# Nanobody substitutions against a Micrococcales helix-turn-helix transcriptional regulator

Target sequence: MIMKLSELQSHDATIRERQEDDPEYAAEAERLALAGAVSLAVVRYRAQHNLTQTAFGRMLNWKQPQVARLERGDTVPSLDSLQRLARVGVIEVHIEQQATYVRALAAS

Starting nanobody: QVQLQESGGGLVQPGGSLRLSCIASGRTSSTNVVGWFRQVPGKERTFVSGILWSSGFTYYVNSVKGRFTISRDRAKNTVYLQMNSLKPEDTAVYYCAADDGDDGNLYWGQGTQVTVSS

Predicted starting complex, target first:
């Protein structure tokens, strides 16, 4: 998923304004956007493949609570988690000079 | 557990607008991800847009970006999909789906028909 930071941020006007003016706040918003993007990519993948969290977890060698935690989208996934998701074809991970983001791989 | 009811579909001309609603009865904090999907007869259901209840994070597929807006109303346990600048290609049955982290299942509504035609 390739998106601008401003498109991934909360709709709260105060949050948007601070994110543009405060580098530390913008970095935290970017991390939360990554977590949200991964959460939605996983749910999208499970929906497309008719998978429960338990069945999807088996693909990653994870238990259902680990999948549930990932899907809450409130913490940045570890590099290991991102790599596992990429290996099974849920996402592509892009690490660039100014951003780390994921692209959901629908229909694979 | 969570039960979903879509409404707001209908017949509209190209360029028109509709607002879909998805009421998520029985939603708890374990139900954090809600998405809109659509299905054309004879084809697989495809993702359109999603939102996280907790953070308000949203995502749109490219074909609807700039035209559709997903939002939520916490007080009403309702997710909306505002669809503007509708095209014939948007014709489909629209479903909402919710994820439940307690039991690990996806739950689906019955769908609402959107038809964009002259």
């Amino acid at each position: 998923m390739i998106m601008k930071l401003s498109e991934l941020q909360s709709h709260d006007a105060t949050i948007r304004e601070r994110q543009e003016d405060d580098p530390e706040y913008a970095a935290e918003a970017e991390r939360l956007a990554l977590a949200g993007a991964v959460s939605l990519a996983v749910v999208r993948y499970r929906a497309q493949h008719n998978l429960t969290q338990t069945a999807f977890g088996r693909m990653l060698n994870w238990k259902q609570p680990q999948v549930a935690r990932l899907e809450r989208g409130d913490t940045v996934p570890s590099l290991d988690s991102l790599q596992r998701l990429a290996r099974v074809g849920v996402i592509e991970v892009h690490i660039e000079q100014q951003a780390t983001y994921v692209r959901a791989l629908a229909a694979s | 557990q969570v039960q979903l009811q879509e409404s707001g579909g209908g017949l509209v001309q190209p360029g028109g607008s509709l607002r879909l609603s998805c009421i998520a009865s029985g939603r708890t904090s374990s139900t954090n991800v809600v998405g809109w999907f659509r299905q054309v007869p004879g084809k697989e259901r495809t993702f359109v847009s999603g939102i996280l209840w907790s953070s308000g994070f949203t995502y749109y597929v490219n074909s609807v970006k700039g035209r559709f807006t997903i939002s939520r109303d916490r007080a009403k346990n309702t997710v909306y999909l505002q669809m503007n600048s509708l095209k014939p290609e948007d014709t489909a049955v629209y479903y909402c789906a919710a994820d439940d982290g307690d039991d690990g299942n996806l739950y689906w509504g019955q769908g609402t028909q959107v038809t964009v035609s002259s």

The site comprised helical target residues between A33 and R72, plus loop residues T52 and G73. The nanobody met it with all three CDRs and with framework residues F37, F47 and W108. Numbering is sequential along each chain, not an antibody scheme. All structures and binding effects here were computed, not measured in a laboratory.

## N to Q at position 32, N to Y at position 105

Binder N32 (CDR1) hydrogen-bonded to the backbone of target R72, while N105 (CDR3) grazed target T52. This mutant was predicted to be a stronger binder than the starting design and was carried forward.

Q32 hydrogen-bonded to the backbone of target A68 and lay against R72. Y105 rested on target T52, and binder L52 gained contact with target G36. Either larger side chain may have helped by covering more surface.

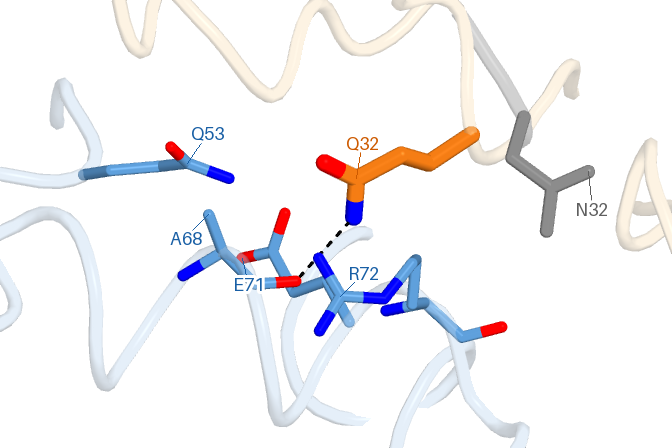
N to Q at position 32 near target A68 and R72, with the old side chain gray, the new one orange and target residues blue. These views use one predicted model apiece and draw its polar contacts as dashes; the description keeps to bonds found in a majority of the models.

## Q to H at position 32, V to A at position 33

In CDR1, Q32 contacted target A68 and R72, and V33 sat against target V43. With these substitutions, predicted binding went down.

H32 kept the R72 contact but lost the hydrogen bond, and the alanine barely reached V43. Either loss could explain the decline.

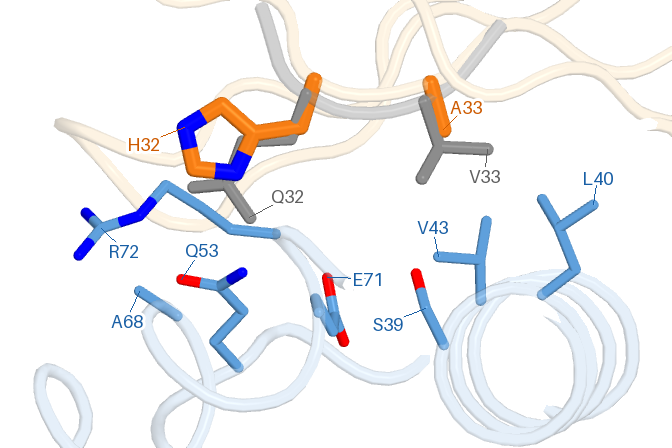
Q to H at position 32 and V to A at position 33, near target V43, A68 and R72.

## D to N at position 102, L to H at position 106

In CDR3, D102 brushed target Q64, and L106 lay against target R46 and A47. For this mutant, modelled association was strongly disfavored relative to the best design so far.

No reliable binding pose emerged. Polar histidine may have been a poor substitute for leucine against the methyl group of A47.

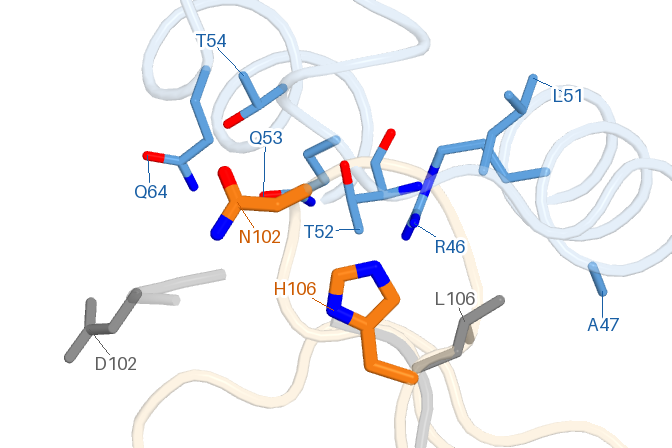
L to H at position 106 and D to N at position 102, laid onto the earlier pose near target R46, A47 and Q64.

## V to A at position 33, L to R at position 106

Binder V33 touched target V43, and L106 touched target R46 and A47. The mutant was predicted to be a far weaker binder than the best design so far.

It could not be placed with confidence. Alanine offered less hydrophobic surface, and arginine would have brought positive charge near target R46, so both may have contributed.

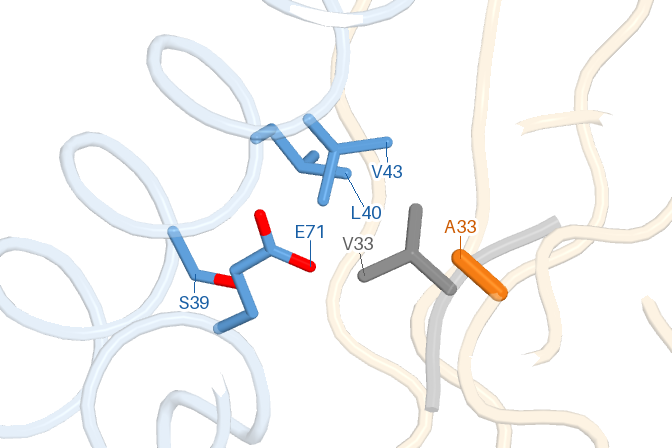
V to A at position 33, near target L40 and V43.

## Y to F at position 59, G to T at position 104

Binder Y59 (CDR2) rested on target L40, and the G104 backbone (CDR3) hydrogen-bonded to target R46 and Q53. Computed binding dropped sharply with this pair.

The pose shifted, F59 only skimmed L40 and R44, and both hydrogen bonds at position 104 disappeared. Binder G101, L52 and L106 also lost contacts. Branched threonine may have disrupted a loop shape that glycine allowed.

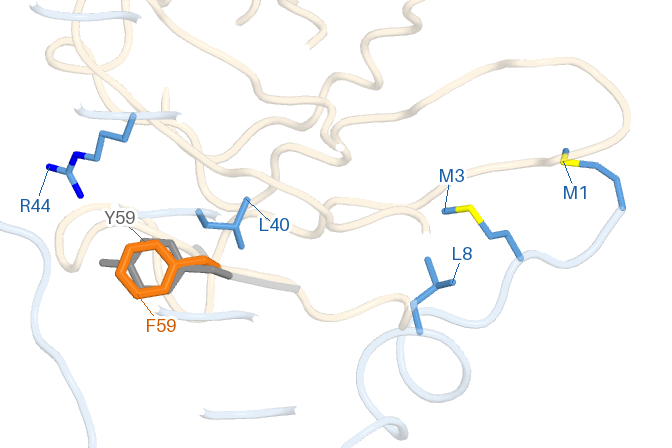
Y to F at position 59, near target L40 and R44.

## I to T at position 51, G to L at position 104

Binder I51 (CDR2) lightly touched target L40, and G104 made backbone hydrogen bonds to target R46 and Q53. Predicted association was heavily disfavored relative to the best design so far.

With no dependable pose, the cause was uncertain, but leucine may have crowded the close approach of the two backbones.

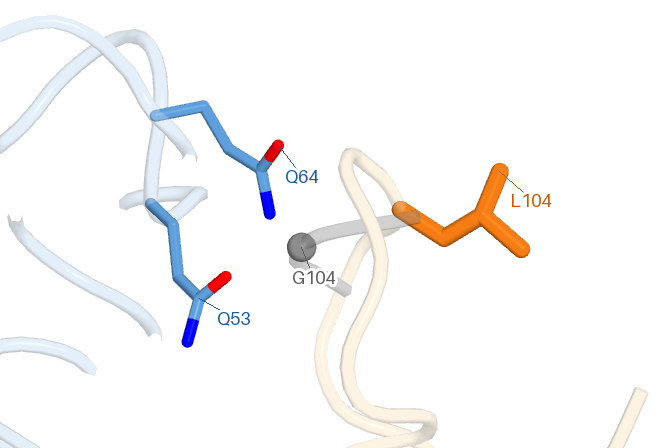
G to L at position 104, laid onto the earlier pose near target Q53 and Q64.

## G to S at position 104, L to W at position 106

Binder G104 hydrogen-bonded to target R46 and Q53, while L106 met target R46 and A47. This mutant was modelled as a much weaker binder than the best design so far.

Its placement was unresolved. Both substitutions added bulk where CDR3 perhaps had little room.

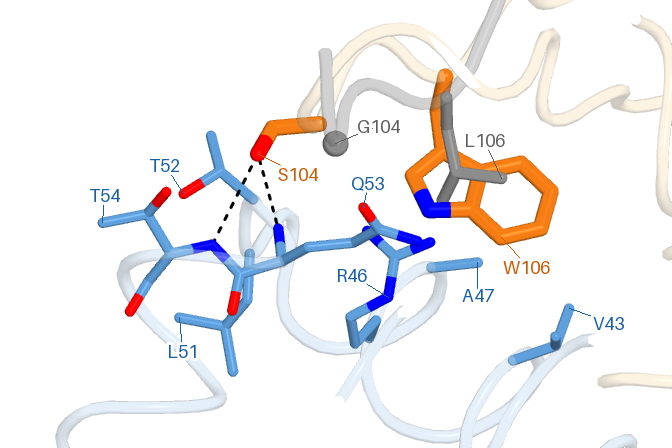
L to W at position 106 and G to S at position 104, near target R46, A47 and Q53.

## T to I at position 31, S to G at position 54

Binder T31 (CDR1) had no consistent target contact, and S54 (CDR2) just reached target R72. Predicted binding went up, and this mutant became the best design so far.

Neither new residue steadily touched the target, so the contacts did not explain the gain.

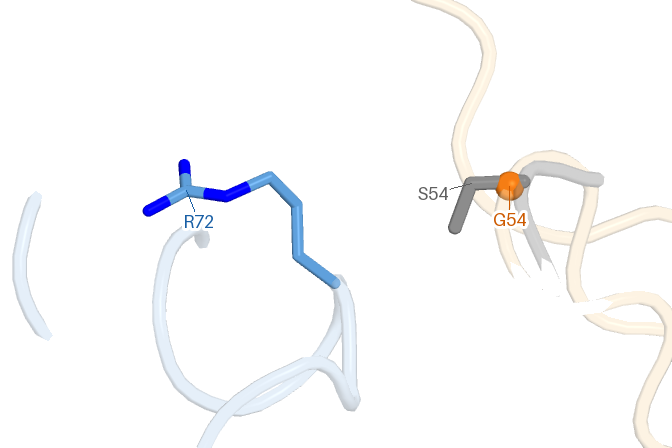
S to G at position 54, near target R72.

## I to T at position 51, Y to P at position 105

Binder I51 grazed target L40, and Y105 rested on target T52. Computed association was strongly disfavored relative to the best design so far.

T51 still grazed L40, but P105 only skimmed target N50 and T52. Binder D103 gained hydrogen bonds to target Q53 and T54, while Q32 lost its bond to A68 and G104 its bond to Q53. Proline may have reshaped CDR3, though T51 could have contributed, having now appeared in two poor mutants.

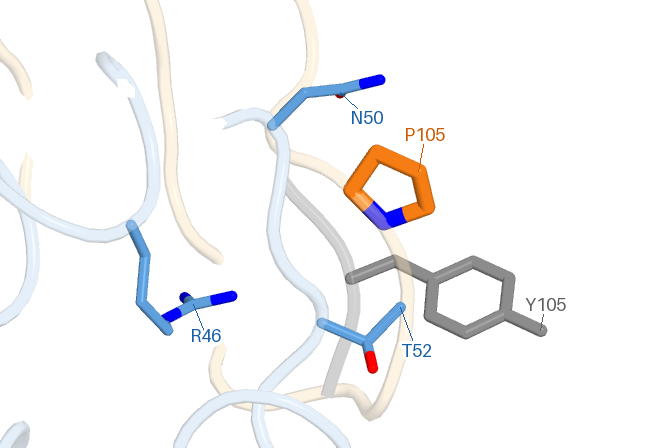
Y to P at position 105, near target N50 and T52.

## D to T at position 102, G to S at position 104

Binder D102 brushed target Q64, and G104 paired backbone to backbone with target Q53. The mutant was predicted to be a weaker binder than the best design so far.

T102 touched little, and the S104 backbone bonded to target R46 instead. Binder G101 and D103 found new hydrogen bonds around target Q53, but the links to target A68, G36 and Q64 made by Q32, L52 and G101 were lost. Even a small side chain at position 104 may have rearranged the loop.

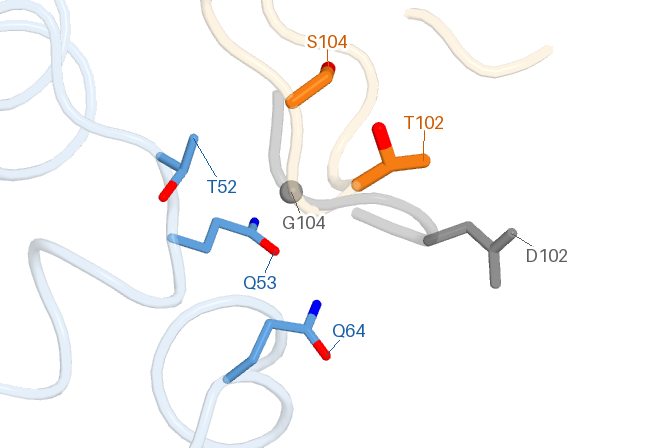
G to S at position 104 and D to T at position 102, near target Q53 and Q64.

## I to K at position 51, Y to Q at position 59

In CDR2, I51 barely met target L40, and Y59 by now only skimmed target L40 and R44. Modelled binding rose, making this mutant the best design so far.

K51 remained marginal, whereas Q59 settled against L40. Binder Q32 gained contact with target E71, although D99 lost V43 and L106 lost R46. Flexible glutamine may have fitted L40 better than an aromatic ring, but its effect was not separated from that of lysine.

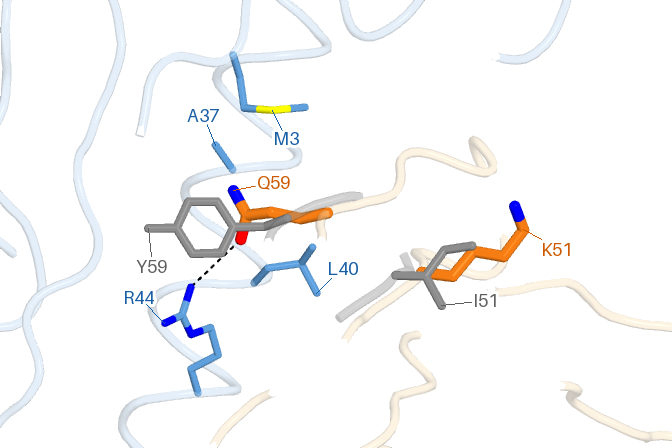
Y to Q at position 59 and I to K at position 51, near target L40 and R44.

## T to L at position 58, L to Y at position 106

Binder T58 (CDR2) made no lasting target contact, and L106 sat on target A47. Predicted association was greatly disfavored relative to the best design so far.

L58 grazed target L40, and Y106 touched both V43 and A47. The added contacts did not explain the drop, though the ring may have fitted less well than leucine.

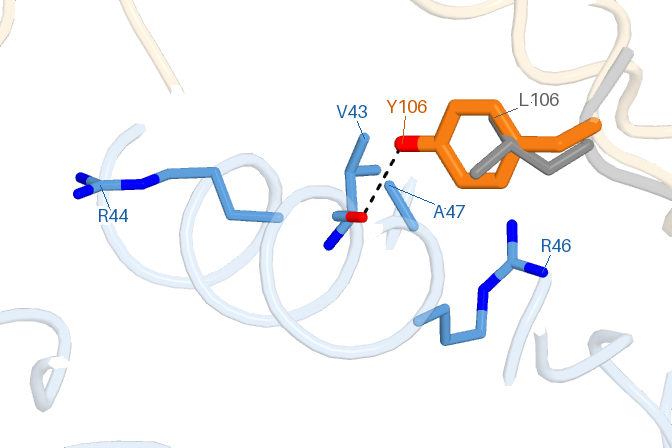
L to Y at position 106, near target V43 and A47.

## D to S at position 102, Y to W at position 105

Binder D102 brushed target Q64, and Y105 lay on target T52. The mutant was predicted to bind about as well as the best design so far, which was retained.

Both contacts persisted, and binder Q32 switched its hydrogen bond from target A68 to E71. Tryptophan apparently covered T52 much as tyrosine had.

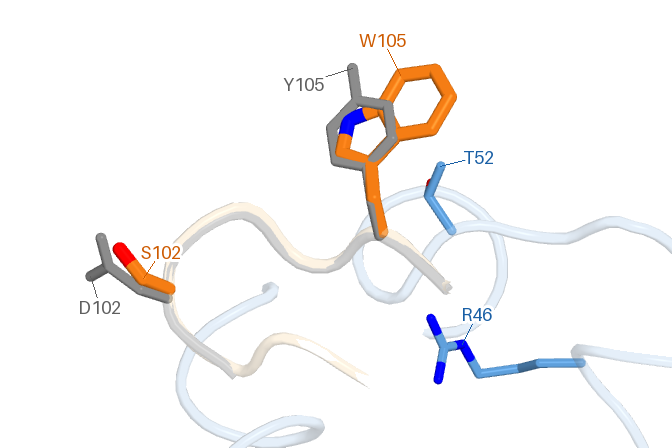
Y to W at position 105 and D to S at position 102, near target R46 and T52.

## D to I at position 102, Y to M at position 105

The starting contacts were again binder D102 with target Q64 and binder Y105 with target T52. Computed binding stayed about level, and the best design so far was kept.

I102 grazed Q64 and M105 rested on T52, suggesting that neither the charge at position 102 nor the ring at position 105 was essential.

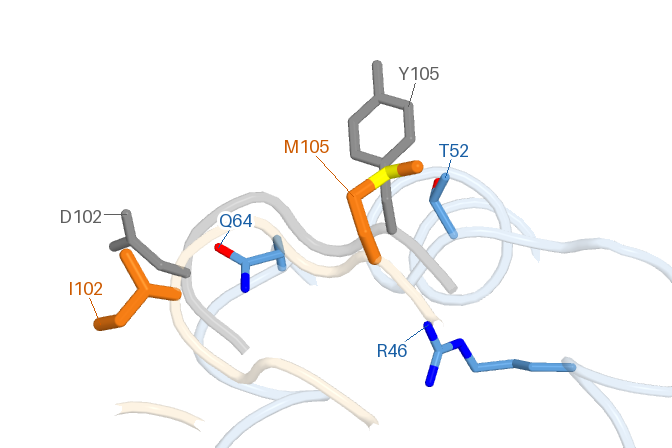
Y to M at position 105 and D to I at position 102, near target T52 and Q64.

## L to A at position 52, L to G at position 106

Binder L52 (CDR2) nestled against target G36, S39, L40 and G73, while L106 covered target A47. Modelled association was strongly disfavored relative to the best design so far.

No trustworthy pose was found, plausibly because hydrophobic contact had been stripped from two parts of the interface.

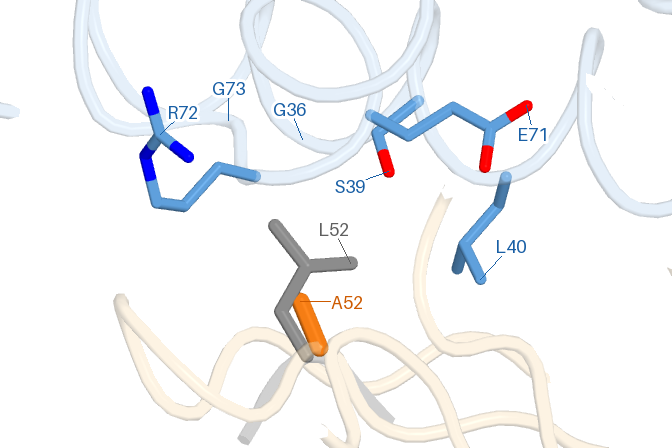
L to A at position 52, near target G36, S39, L40 and G73.

## L to I at position 52, F to P at position 57

In CDR2, L52 contacted target G36, S39, L40 and G73, and F57 covered target A33, G36, A37 and L40. This mutant was predicted to be a weaker binder than the best design so far.

I52 kept only G36 and L40, and P57 only G36, although binder D99 regained target V43. Thinner coverage of this helix probably accounted for the loss.

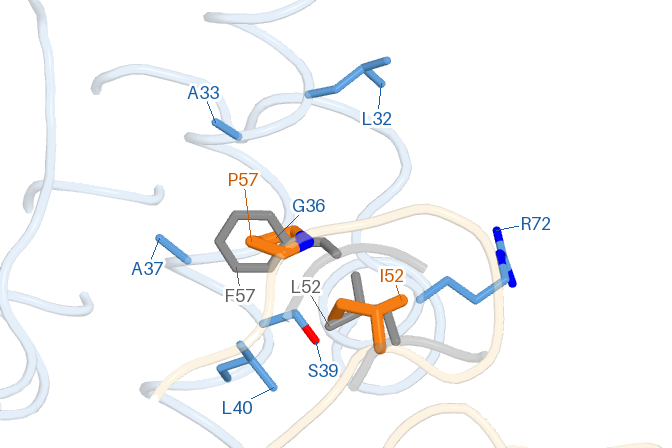
F to P at position 57 and L to I at position 52, near target A33, G36, A37 and L40.

## The final design

The best design overall carried I31, Q32, K51, G54, Q59 and Y105. It had a confidently modelled interface and was predicted to bind far better than the start.

Final sequence: QVQLQESGGGLVQPGGSLRLSCIASGRTSSIQVVGWFRQVPGKERTFVSGKLWGSGFTQYVNSVKGRFTISRDRAKNTVYLQMNSLKPEDTAVYYCAADDGDDGYLYWGQGTQVTVSS

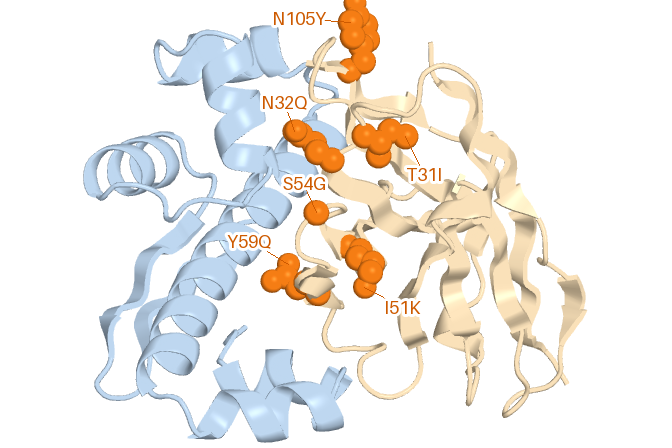
The final complex, with the target pale blue, the binder pale orange and side chains that differ from the start as orange spheres.

## What this target wants from a binder

Substitutions were always paired, so preferences at single positions are inferences. The predictions favored hydrophobic cover along the target helix from A33 to A47, supplied by binder L52, F57, V33 and L106, with framework F37, F47 and W108 alongside. Glutamine suited position 59 beside target L40, and position 32, where it could hydrogen-bond to target A68 or E71.

In CDR3, the predictions favored glycine at position 104, with its backbone bonded to target R46 and Q53, and a large side chain (Y, W or M) at position 105 over target T52. Position 102 accepted D, S or I. Binder D99, salt-bridged to target R46 but close to like-charged E71, was never varied.

The changes to avoid were any of the replacements tried for G104 or L106, proline at position 57 or 105, threonine at position 51, and smaller side chains at position 33 or 52. Every mutant carrying one of these was predicted to bind less well.